Designing a minibinder against the Ligilactobacillus trehalose operon repressor

The binder covers a surface of the Ligilactobacillus trehalose operon transcriptional repressor where several strands meet short helices and loops. Aromatic and aliphatic side chains lie there among charged and polar groups.

Target sequence: MAKSKGSVVLDIQKFTFPISGITSFKELNRSLNMHAKTTVLKQVNTLAPKRFMDINIDNQQAIFVERLRTIDDLPVVLDQDYLLTPPVSSLPAGVAEDSIYEYLEKELHLKVSYATKAITVEKAADDIAEKLQLDDDKLVVIVRSLSYLDDTTLFQLTSSYHRPDKFKFIDFARRKKI

The binder is a 64-residue protein with three helices and a short tail.

Starting sequence: NEYERLKKEFLDAFYEYMDKYNNGDPDVEEYYEKFKEAFERFLEYLKKYDPESALLLLLLFMSH

Modelled complex:
Amino acid sequence: MAKSKGSVVLDIQKFTFPISGITSFKELNRSLNMHAKTTVLKQVNTLAPKRFMDINIDNQQAIFVERLRTIDDLPVVLDQDYLLTPPVSSLPAGVAEDSIYEYLEKELHLKVSYATKAITVEKAADDIAEKLQLDDDKLVVIVRSLSYLDDTTLFQLTSSYHRPDKFKFIDFARRKKI
Amino acid sequence: NEYERLKKEFLDAFYEYMDKYNNGDPDVEEYYEKFKEAFERFLEYLKKYDPESALLLLLLFMSH
Repeated sequence: MAKSKGSVVLDIQKFTFPISGITSFKELNRSLNMHAKTTVLKQVNTLAPKRFMDINIDNQQAIFVERLRTIDDLPVVLDQDYLLTPPVSSLPAGVAEDSIYEYLEKELHLKVSYATKAITVEKAADDIAEKLQLDDDKLVVIVRSLSYLDDTTLFQLTSSYHRPDKFKFIDFARRKKI
Repeated sequence: NEYERLKKEFLDAFYEYMDKYNNGDPDVEEYYEKFKEAFERFLEYLKKYDPESALLLLLLFMSH
């Protein structure tokens, strides 16, 4: 199995964020409560990166949140989010363990609309590899996202690190080196 | 079986959409809609028969 190109960069414009999708995620999250857990590793006010996915984010204040998702005590996803302030004015303690988007919509009245995404497979930095307990090759699937409100306001920058061995339904090495 | 069929349809639509998007194809929105439909069918199946995989798929493709 040759990974002759090393990485795949995929850009996805617009994901649907329907009300039914929100309900289904909450229902699924409830049914897996004993199997899926979210741990907030860090939440701090900081500056957003000056550049993310080729967009300049000059001197933007943000709330940085790092969350580890485990299933059966195995880390499967590490999320690193910058919630831009404005428009995200606050994030009370406890919200990130539950649902950030429910809070944004119900308490801050923000209308989350779509995200532009890019997916790559890269060698992880050591601290990411340790948090996700990655194999010795340190390969990780990274989904980077720019998320927008319905008025096209950018409100969130996401780097989501996924264990490649848990994604049996996606073959990120499918592009054959012919 | 139904799982393998839905997965294949999803993956084929996903990679085709990615190809059209990355090549700047003027018909990319048509392929996005095909991808979205295949995603929703596969997700609906997973929600019923493999909720862990449904969660992982949601974590990969949607924001939380």

At the start, binder helix 3 lies against target F25, L32, I71 and F169, helix 1 reaches target I12 and I170, and helix 2 also touches target F169. All structures and changes in binding described here are computed, and none is measured. Each trial mutates the incumbent, meaning the best design so far, and mutations always refer to the binder.

1. Q: What does L56D do in the middle of helix 3? A: It is expected to hurt. The leucine rests against target I71, V76, K166 and F169. Aspartate stays beside K166 and F169 and forms a salt bridge with the lysine, but loses I71 and V76. A charged group is costly to remove from water, and the new ion pair probably cannot repay both that cost and the lost nonpolar contact. L56 stays.

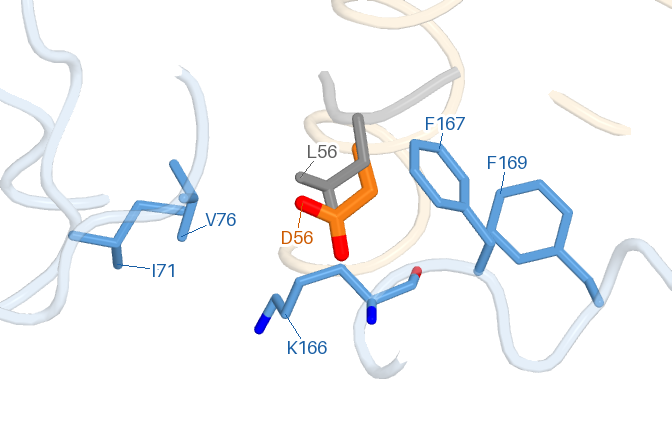
L56D near target I71, V76, K166 and F169, with the old side chain gray, the new one orange and target residues blue. Here and below, any dashes link polar atoms that lie close in one sampled model; only those that persist from model to model count as bonds in the text.

2. Q: How does F14L/Y32F/L57V, with one mutation in each helix, fare? A: The set is expected to hurt and is dropped. Shrinking binder F14 to leucine gives up target I12. Binder F32 settles against target P18, whereas the tyrosine only grazed target T16. Binder V57 still meets target F169, though its neighbour L56 no longer does. The smaller side chains may fill the interface less well, but their effects cannot be separated.

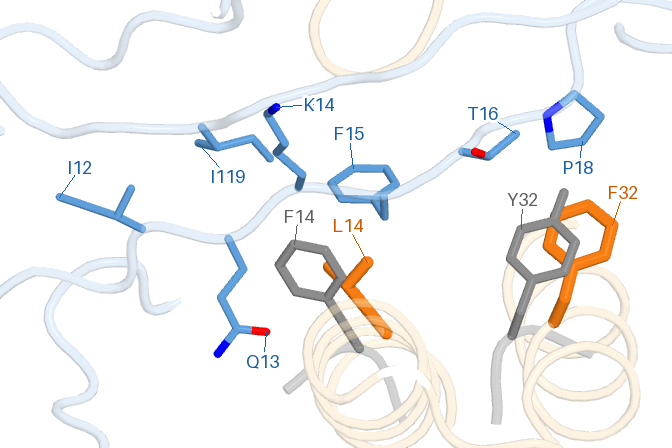
Y32F and F14L with target I12, F15, T16, P18 and I119.

3. Q: What if the tail ends in tyrosine, through H64Y? A: No appreciable change is expected. The histidine leans on target F25. Tyrosine keeps that contact, adds target Y101 and hydrogen-bonds through its backbone to target R67, while binder L56 loses target F169. Added contacts need not improve the prediction, and the starting design remains the incumbent.

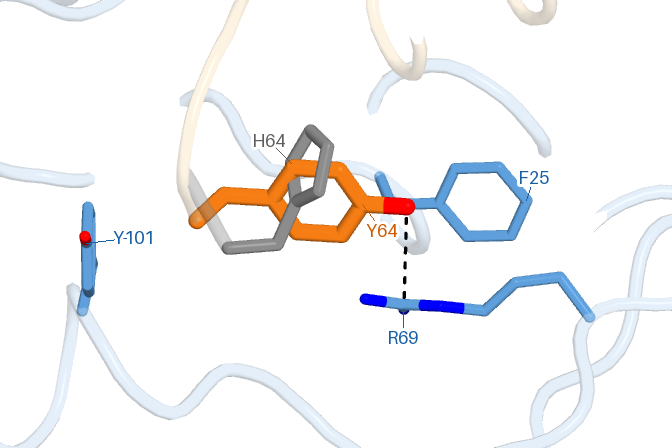
H64Y beside target F25, R69 and Y101.

4. Q: What comes of L57R/H64F? A: This pair is expected to hurt badly. In the incumbent, L57 touches target F169 and H64 touches target F25. The variant cannot be placed reliably, so its contacts offer no explanation. Putting a charge at a nonpolar contact is a plausible cause, though the arginine is not tested alone. Neither mutation is kept.

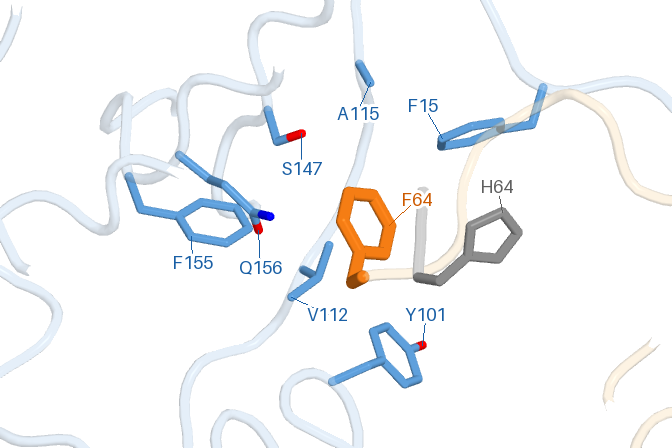
H64F with target F15, Y101, S147, F155 and Q156.

5. Q: Does Y21E/L57W help or hurt? A: It is expected to hurt, so the incumbent stands. Binder position 21 exchanges contact with target Q13 for a hydrogen bond to target T16, and the tryptophan reaches target K168 as well as F169. Helix 3 gains some contact elsewhere, but binder K7 and F42 lose target F169, and binder L11 loses target I170. Perhaps the bulky ring crowds its neighbours away from this target loop.

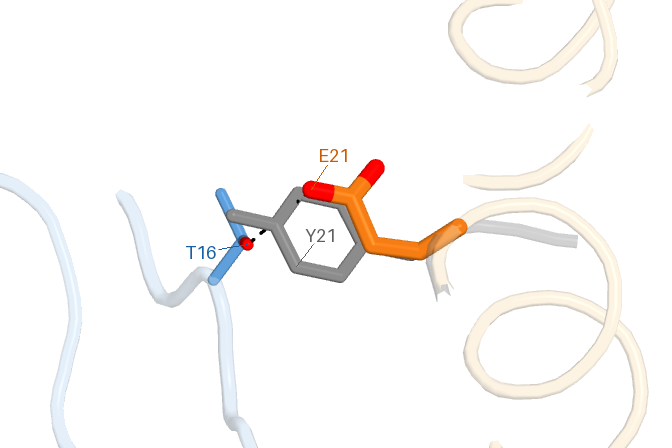
Y21E and target T16, with the old binder laid onto the new pose.

6. Q: How does helix 1 respond to K7R/L11I/F14Y? A: Together these are expected to hurt, and they are set aside. Arginine keeps the lysine's contact with target F169 and adds a hydrogen bond to its backbone. Isoleucine meets target I170, as leucine did. Tyrosine, however, loses target I12 and only brushes target D11 and I119. Both replacements of binder F14 so far give up I12, which makes that position a suspect without isolating it.

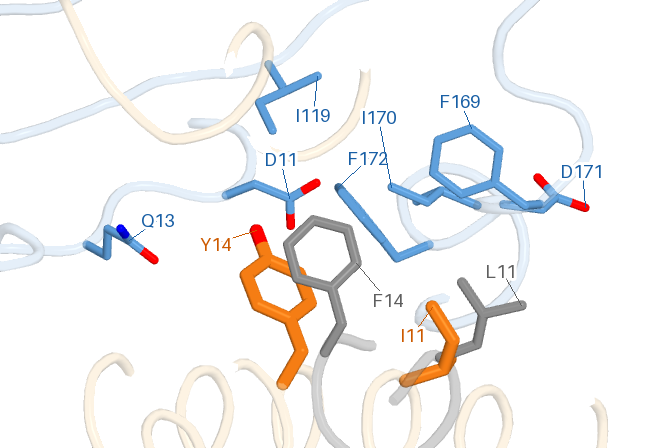
F14Y and L11I among target D11, Q13, I119 and I170.

7. Q: What happens when F61N puts an amide at the end of helix 3? A: The mutation is expected to hurt. Phenylalanine lies against target F15 and I170, whereas asparagine turns to target F17 and hydrogen-bonds to the backbone of target P18. Nearby, binder L60 loses target H162 and binder M62 loses target F17. A small polar group seems a poor substitute for a ring in these hydrophobic surroundings, and F61 is retained.

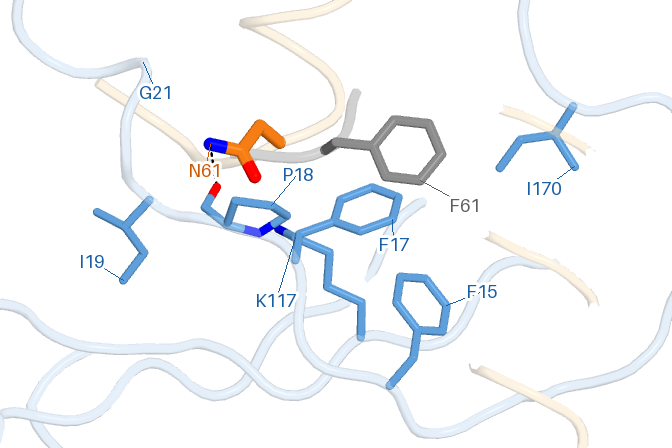
F61N with target F15, F17, P18 and I170.

8. Q: And F42M/D50S? A: The pair is expected to hurt and is discarded. The ring of binder F42 rests on target F169, which methionine hardly reaches. Serine cannot replace the salt bridge from binder D50 to target K168, and binder L56 also slips off target F169. Lost aromatic packing, lost charge pairing or both could be responsible.

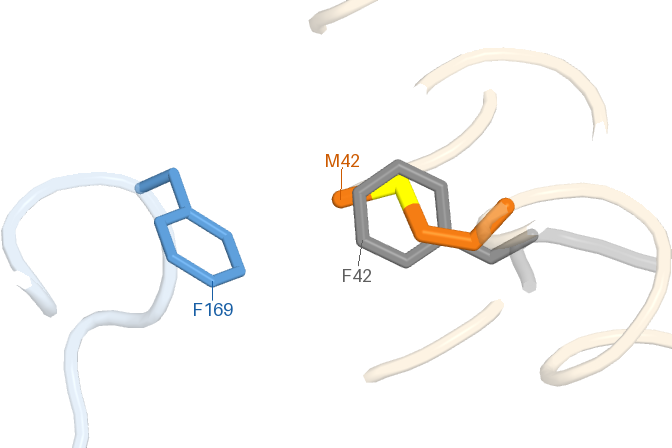
F42M next to target F169.

9. Q: What does L58Y do on helix 3? A: It is expected to help. Leucine touches only target F25, while tyrosine spreads across target T23, S24, F25 and L28 and hydrogen-bonds to the T23 backbone. Elsewhere, binder K47 gains target L32 and binder Y21 bonds to target T16. Tyrosine probably suits this spot because it offers a broad ring to the nonpolar side chains and a hydroxyl to the exposed backbone. This single mutant becomes the incumbent.

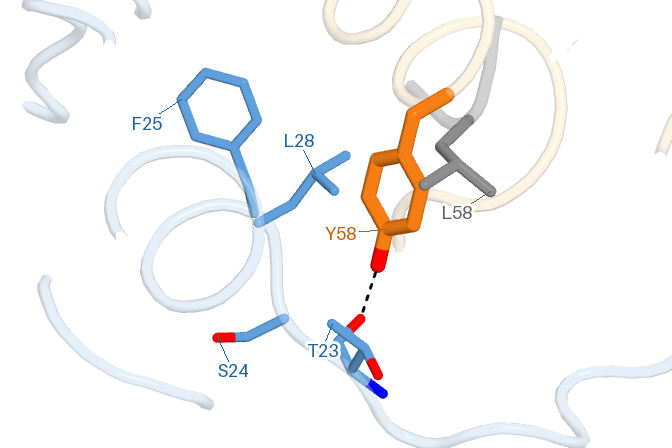
L58Y against target T23, S24, F25 and L28.

10. Q: With Y58 in place, what follows from Y3R/L55Q/L60A? A: It is expected to hurt a great deal and is rejected. In the incumbent, L55 nestles among target F25, L28, N29, L32, M34 and I71. Glutamine keeps only L32, bonding to its backbone. Alanine at binder position 60 retains target F167 but loses V143 and H162, and position 3 gives up a faint contact with target F169. The binder shifts on the target, plausibly because the two leucines helped to seat it.

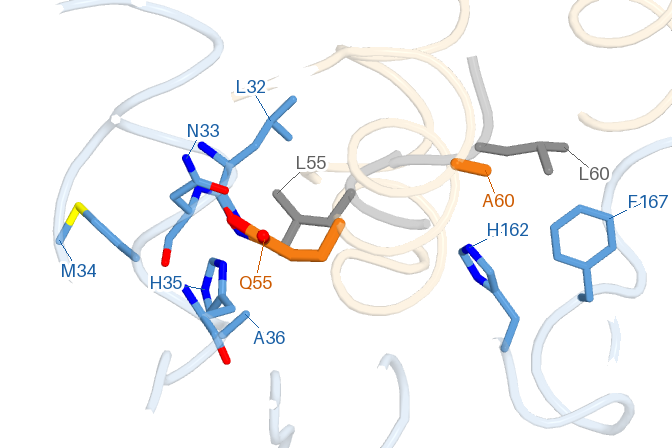
L55Q and L60A with target L32, M34, H162 and F167.

11. Q: What is the effect of N22Q/L55K/H64N? A: These mutations are expected to hurt severely, and none is kept. Of the target cluster around binder L55, lysine reaches only I71. Binder position 22 loses its hydrogen bond to the backbone of target K14, and position 64 trades a bond to target D79 for contacts with target R67 and Y101. The binder moves, with its K7 and L11 leaving target F169 and I170. A second polar replacement of L55 suggests that this site prefers a hydrophobic side chain.

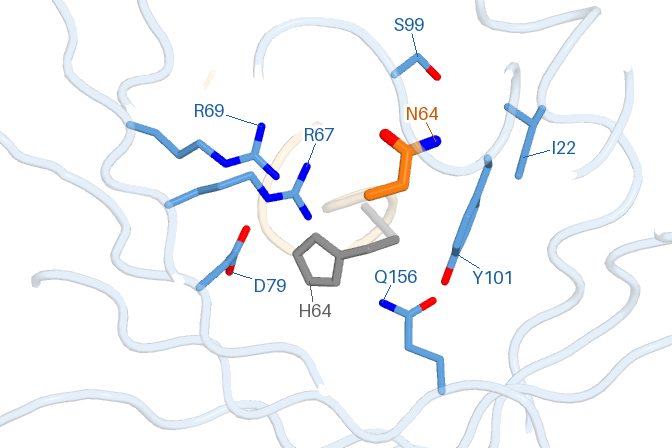
H64N near target R67, R69, D79 and Y101.

12. Q: How does K7R/S53K turn out? A: The pair is expected to help. Binder K7 hydrogen-bonds to the backbone of target K168, and arginine bonds to that of F169 instead, still lying against that residue. Lysine at binder position 53 touches target F169, as serine did. Binder Y15 also gains target R174, and binder L56 gains target F167. The longer side chains may fit this loop better, but K7R also appears in the losing set of trial 6, and neither mutation earns the credit alone. Both join the incumbent.

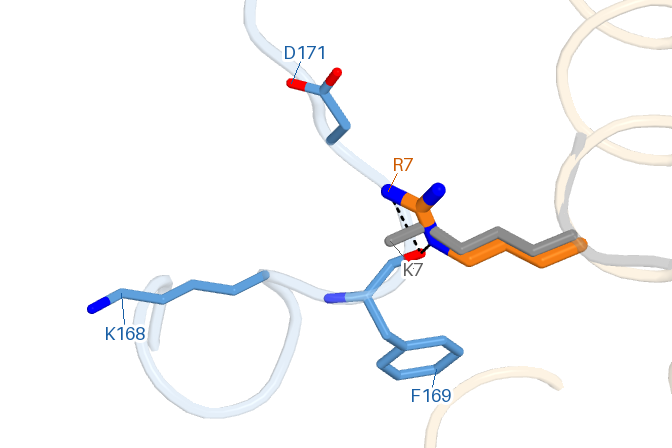
K7R beside target K168, F169 and D171.

13. Q: What about D19E/E52A/L55G? A: The combination is expected to hurt greatly. In the incumbent, D19 skims target Q13, E52 touches target M34 and pairs with target K166, and L55 fills the cluster around target F25 and L32. No dependable placement emerges for the variant, so any explanation is inference. Alanine removes a charge partner, while glycine removes a hydrophobic side chain and tends to loosen a helix. The incumbent is unchanged.

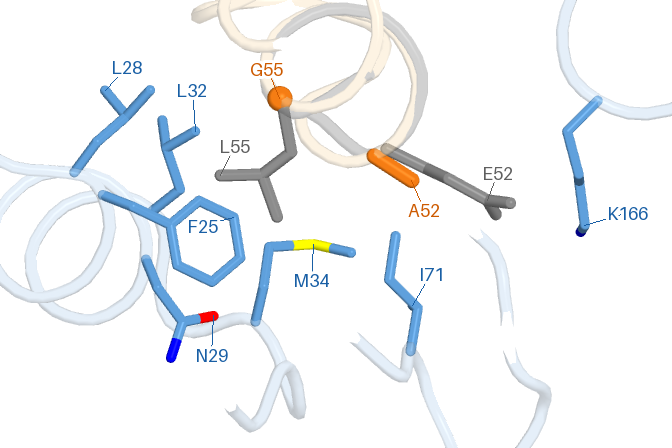
L55G and E52A with target F25, L28, L32, M34 and K166, the variant laid onto the earlier design's pose.

14. Q: Where does Y21F/K36L lead? A: It is expected to hurt sharply and is not adopted. Binder Y21 lies along target K14, F15 and T16 and hydrogen-bonds to T16, but phenylalanine makes no lasting contact. Binder L36 reaches target P18, where lysine had no stable partner. The binder changes position, and helix 1 loses contacts with target I12, F169 and R174. The tyrosine hydroxyl may help to hold that helix in register.

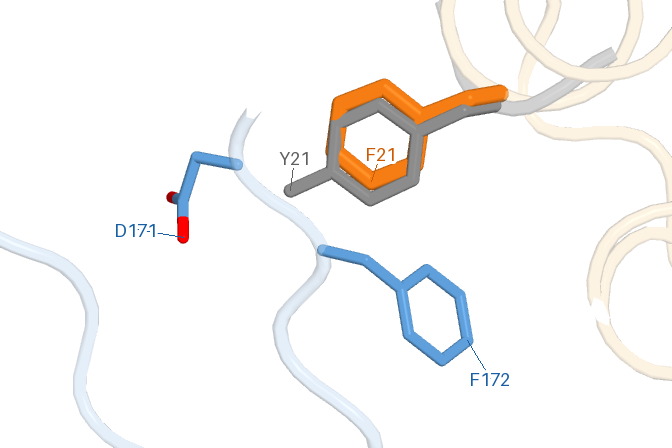
Y21F with target D171 and F172, the old binder laid onto the new pose.

15. Q: What does K36L/M62E/H64D do? A: This set is expected to help, and all three mutations are carried forward. Leucine gives binder position 36 a hold on target F17 and P18, while E62 only grazes the F17 that methionine rested on. Aspartate keeps the histidine's contacts with target R67 and Y101. It adds hydrogen bonds to target S99, to the backbone of target I100 and Y101, and through its own backbone to target R69. A short carboxylate is well suited to backbone NH groups at the start of a helix, which may explain the gain, though no mutation is isolated. The presence of K36L here also casts suspicion on Y21F in trial 14.

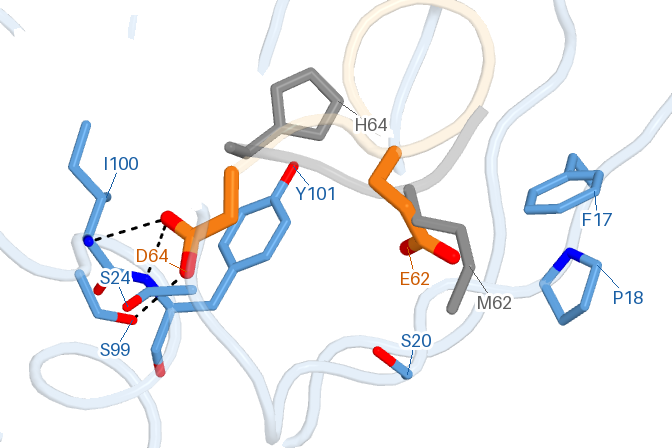
H64D and M62E with target F17, P18, S20, S99, I100 and Y101.

16. Q: How does F35V/P51Q compare with the incumbent? A: It is expected to hurt heavily and is dropped. Binder F35 sits against target F17, and P51, at the start of helix 3, meets target L32 and M34. The variant's position is too uncertain for its contacts to be read. Valine might leave a gap and glutamine might disturb a nonpolar contact, but both ideas are conjecture.

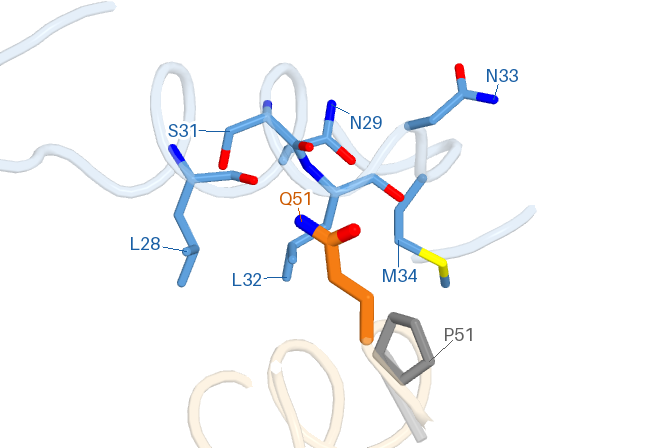
P51Q near target L28, N29, L32 and M34, with the variant laid onto the earlier design's pose.

17. Q: What results from D12E/F39P/D64E? A: The trio is expected to hurt badly, and the incumbent holds. Binder position 12 loses its salt bridge to target R174. Proline gives up the phenylalanine's contact with target F17 and may kink helix 2. Binder E64 finds target S24 and F25 and a salt bridge to target R69, but loses target S99 and bonds to I100 and Y101 backbone to backbone. Helix 1 also loses contacts with target F15, T16 and I119. Any of the three mutations could contribute.

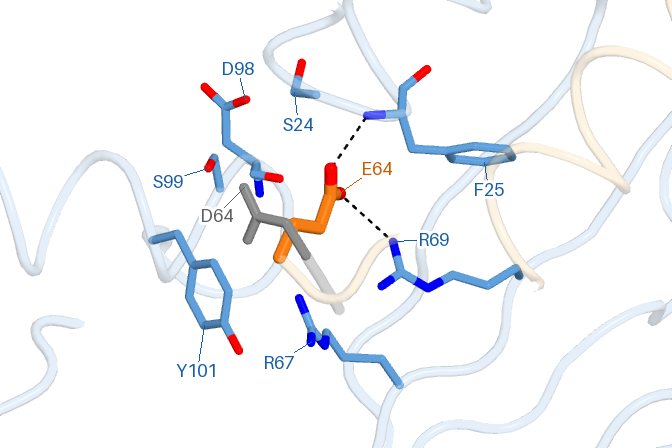
D64E among target S24, F25, R67, R69, S99 and Y101.

The best design overall comes from trial 15. It carries K7R/K36L/S53K/L58Y/M62E/H64D, has a confidently modelled interface and is predicted to bind far better than the start.

Final sequence: NEYERLRKEFLDAFYEYMDKYNNGDPDVEEYYEKFLEAFERFLEYLKKYDPEKALLLYLLFESD

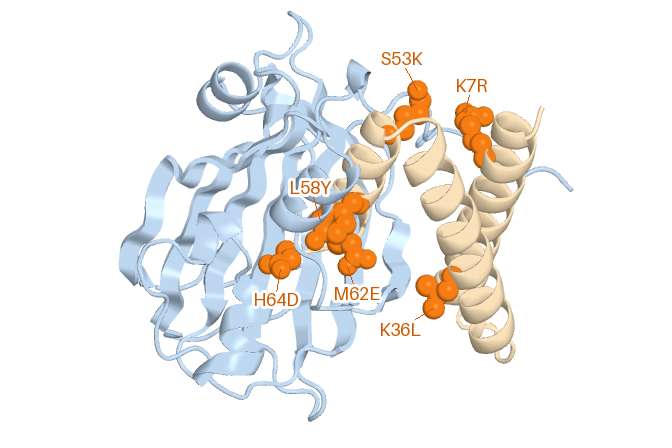
The whole final complex, with the target pale blue, the binder pale orange and side chains that differ from the start as orange spheres.

What, then, does this target want from a binder? The predictions favor a hydrophobic face on helix 3, with L55 among target F25, L28 and L32, L56 against target I71 and V76, L60 by target F167, and F61 on target F15. Beside them, binder Y58 supplies both a ring and a hydrogen bond to the target backbone. The evidence is cleanest at positions 56, 58 and 61, each mutated alone.

Combined mutations suggest the rest. The predictions favor binder R7, F42 and K53 around target F169, a tyrosine at 21 bonding to target T16, and nonpolar side chains at 35, 36 and 39 over target F17. They also favor an aspartate at 64 facing target S99 to Y101, with acids retained at 12 and 52 for target R174 and K166. They disfavor polar or very small replacements on the hydrophobic face, the loss of aromatic rings at the interface and, probably, proline within helix 2. A new hydrogen bond or salt bridge is best avoided here when it comes at the price of hydrophobic packing.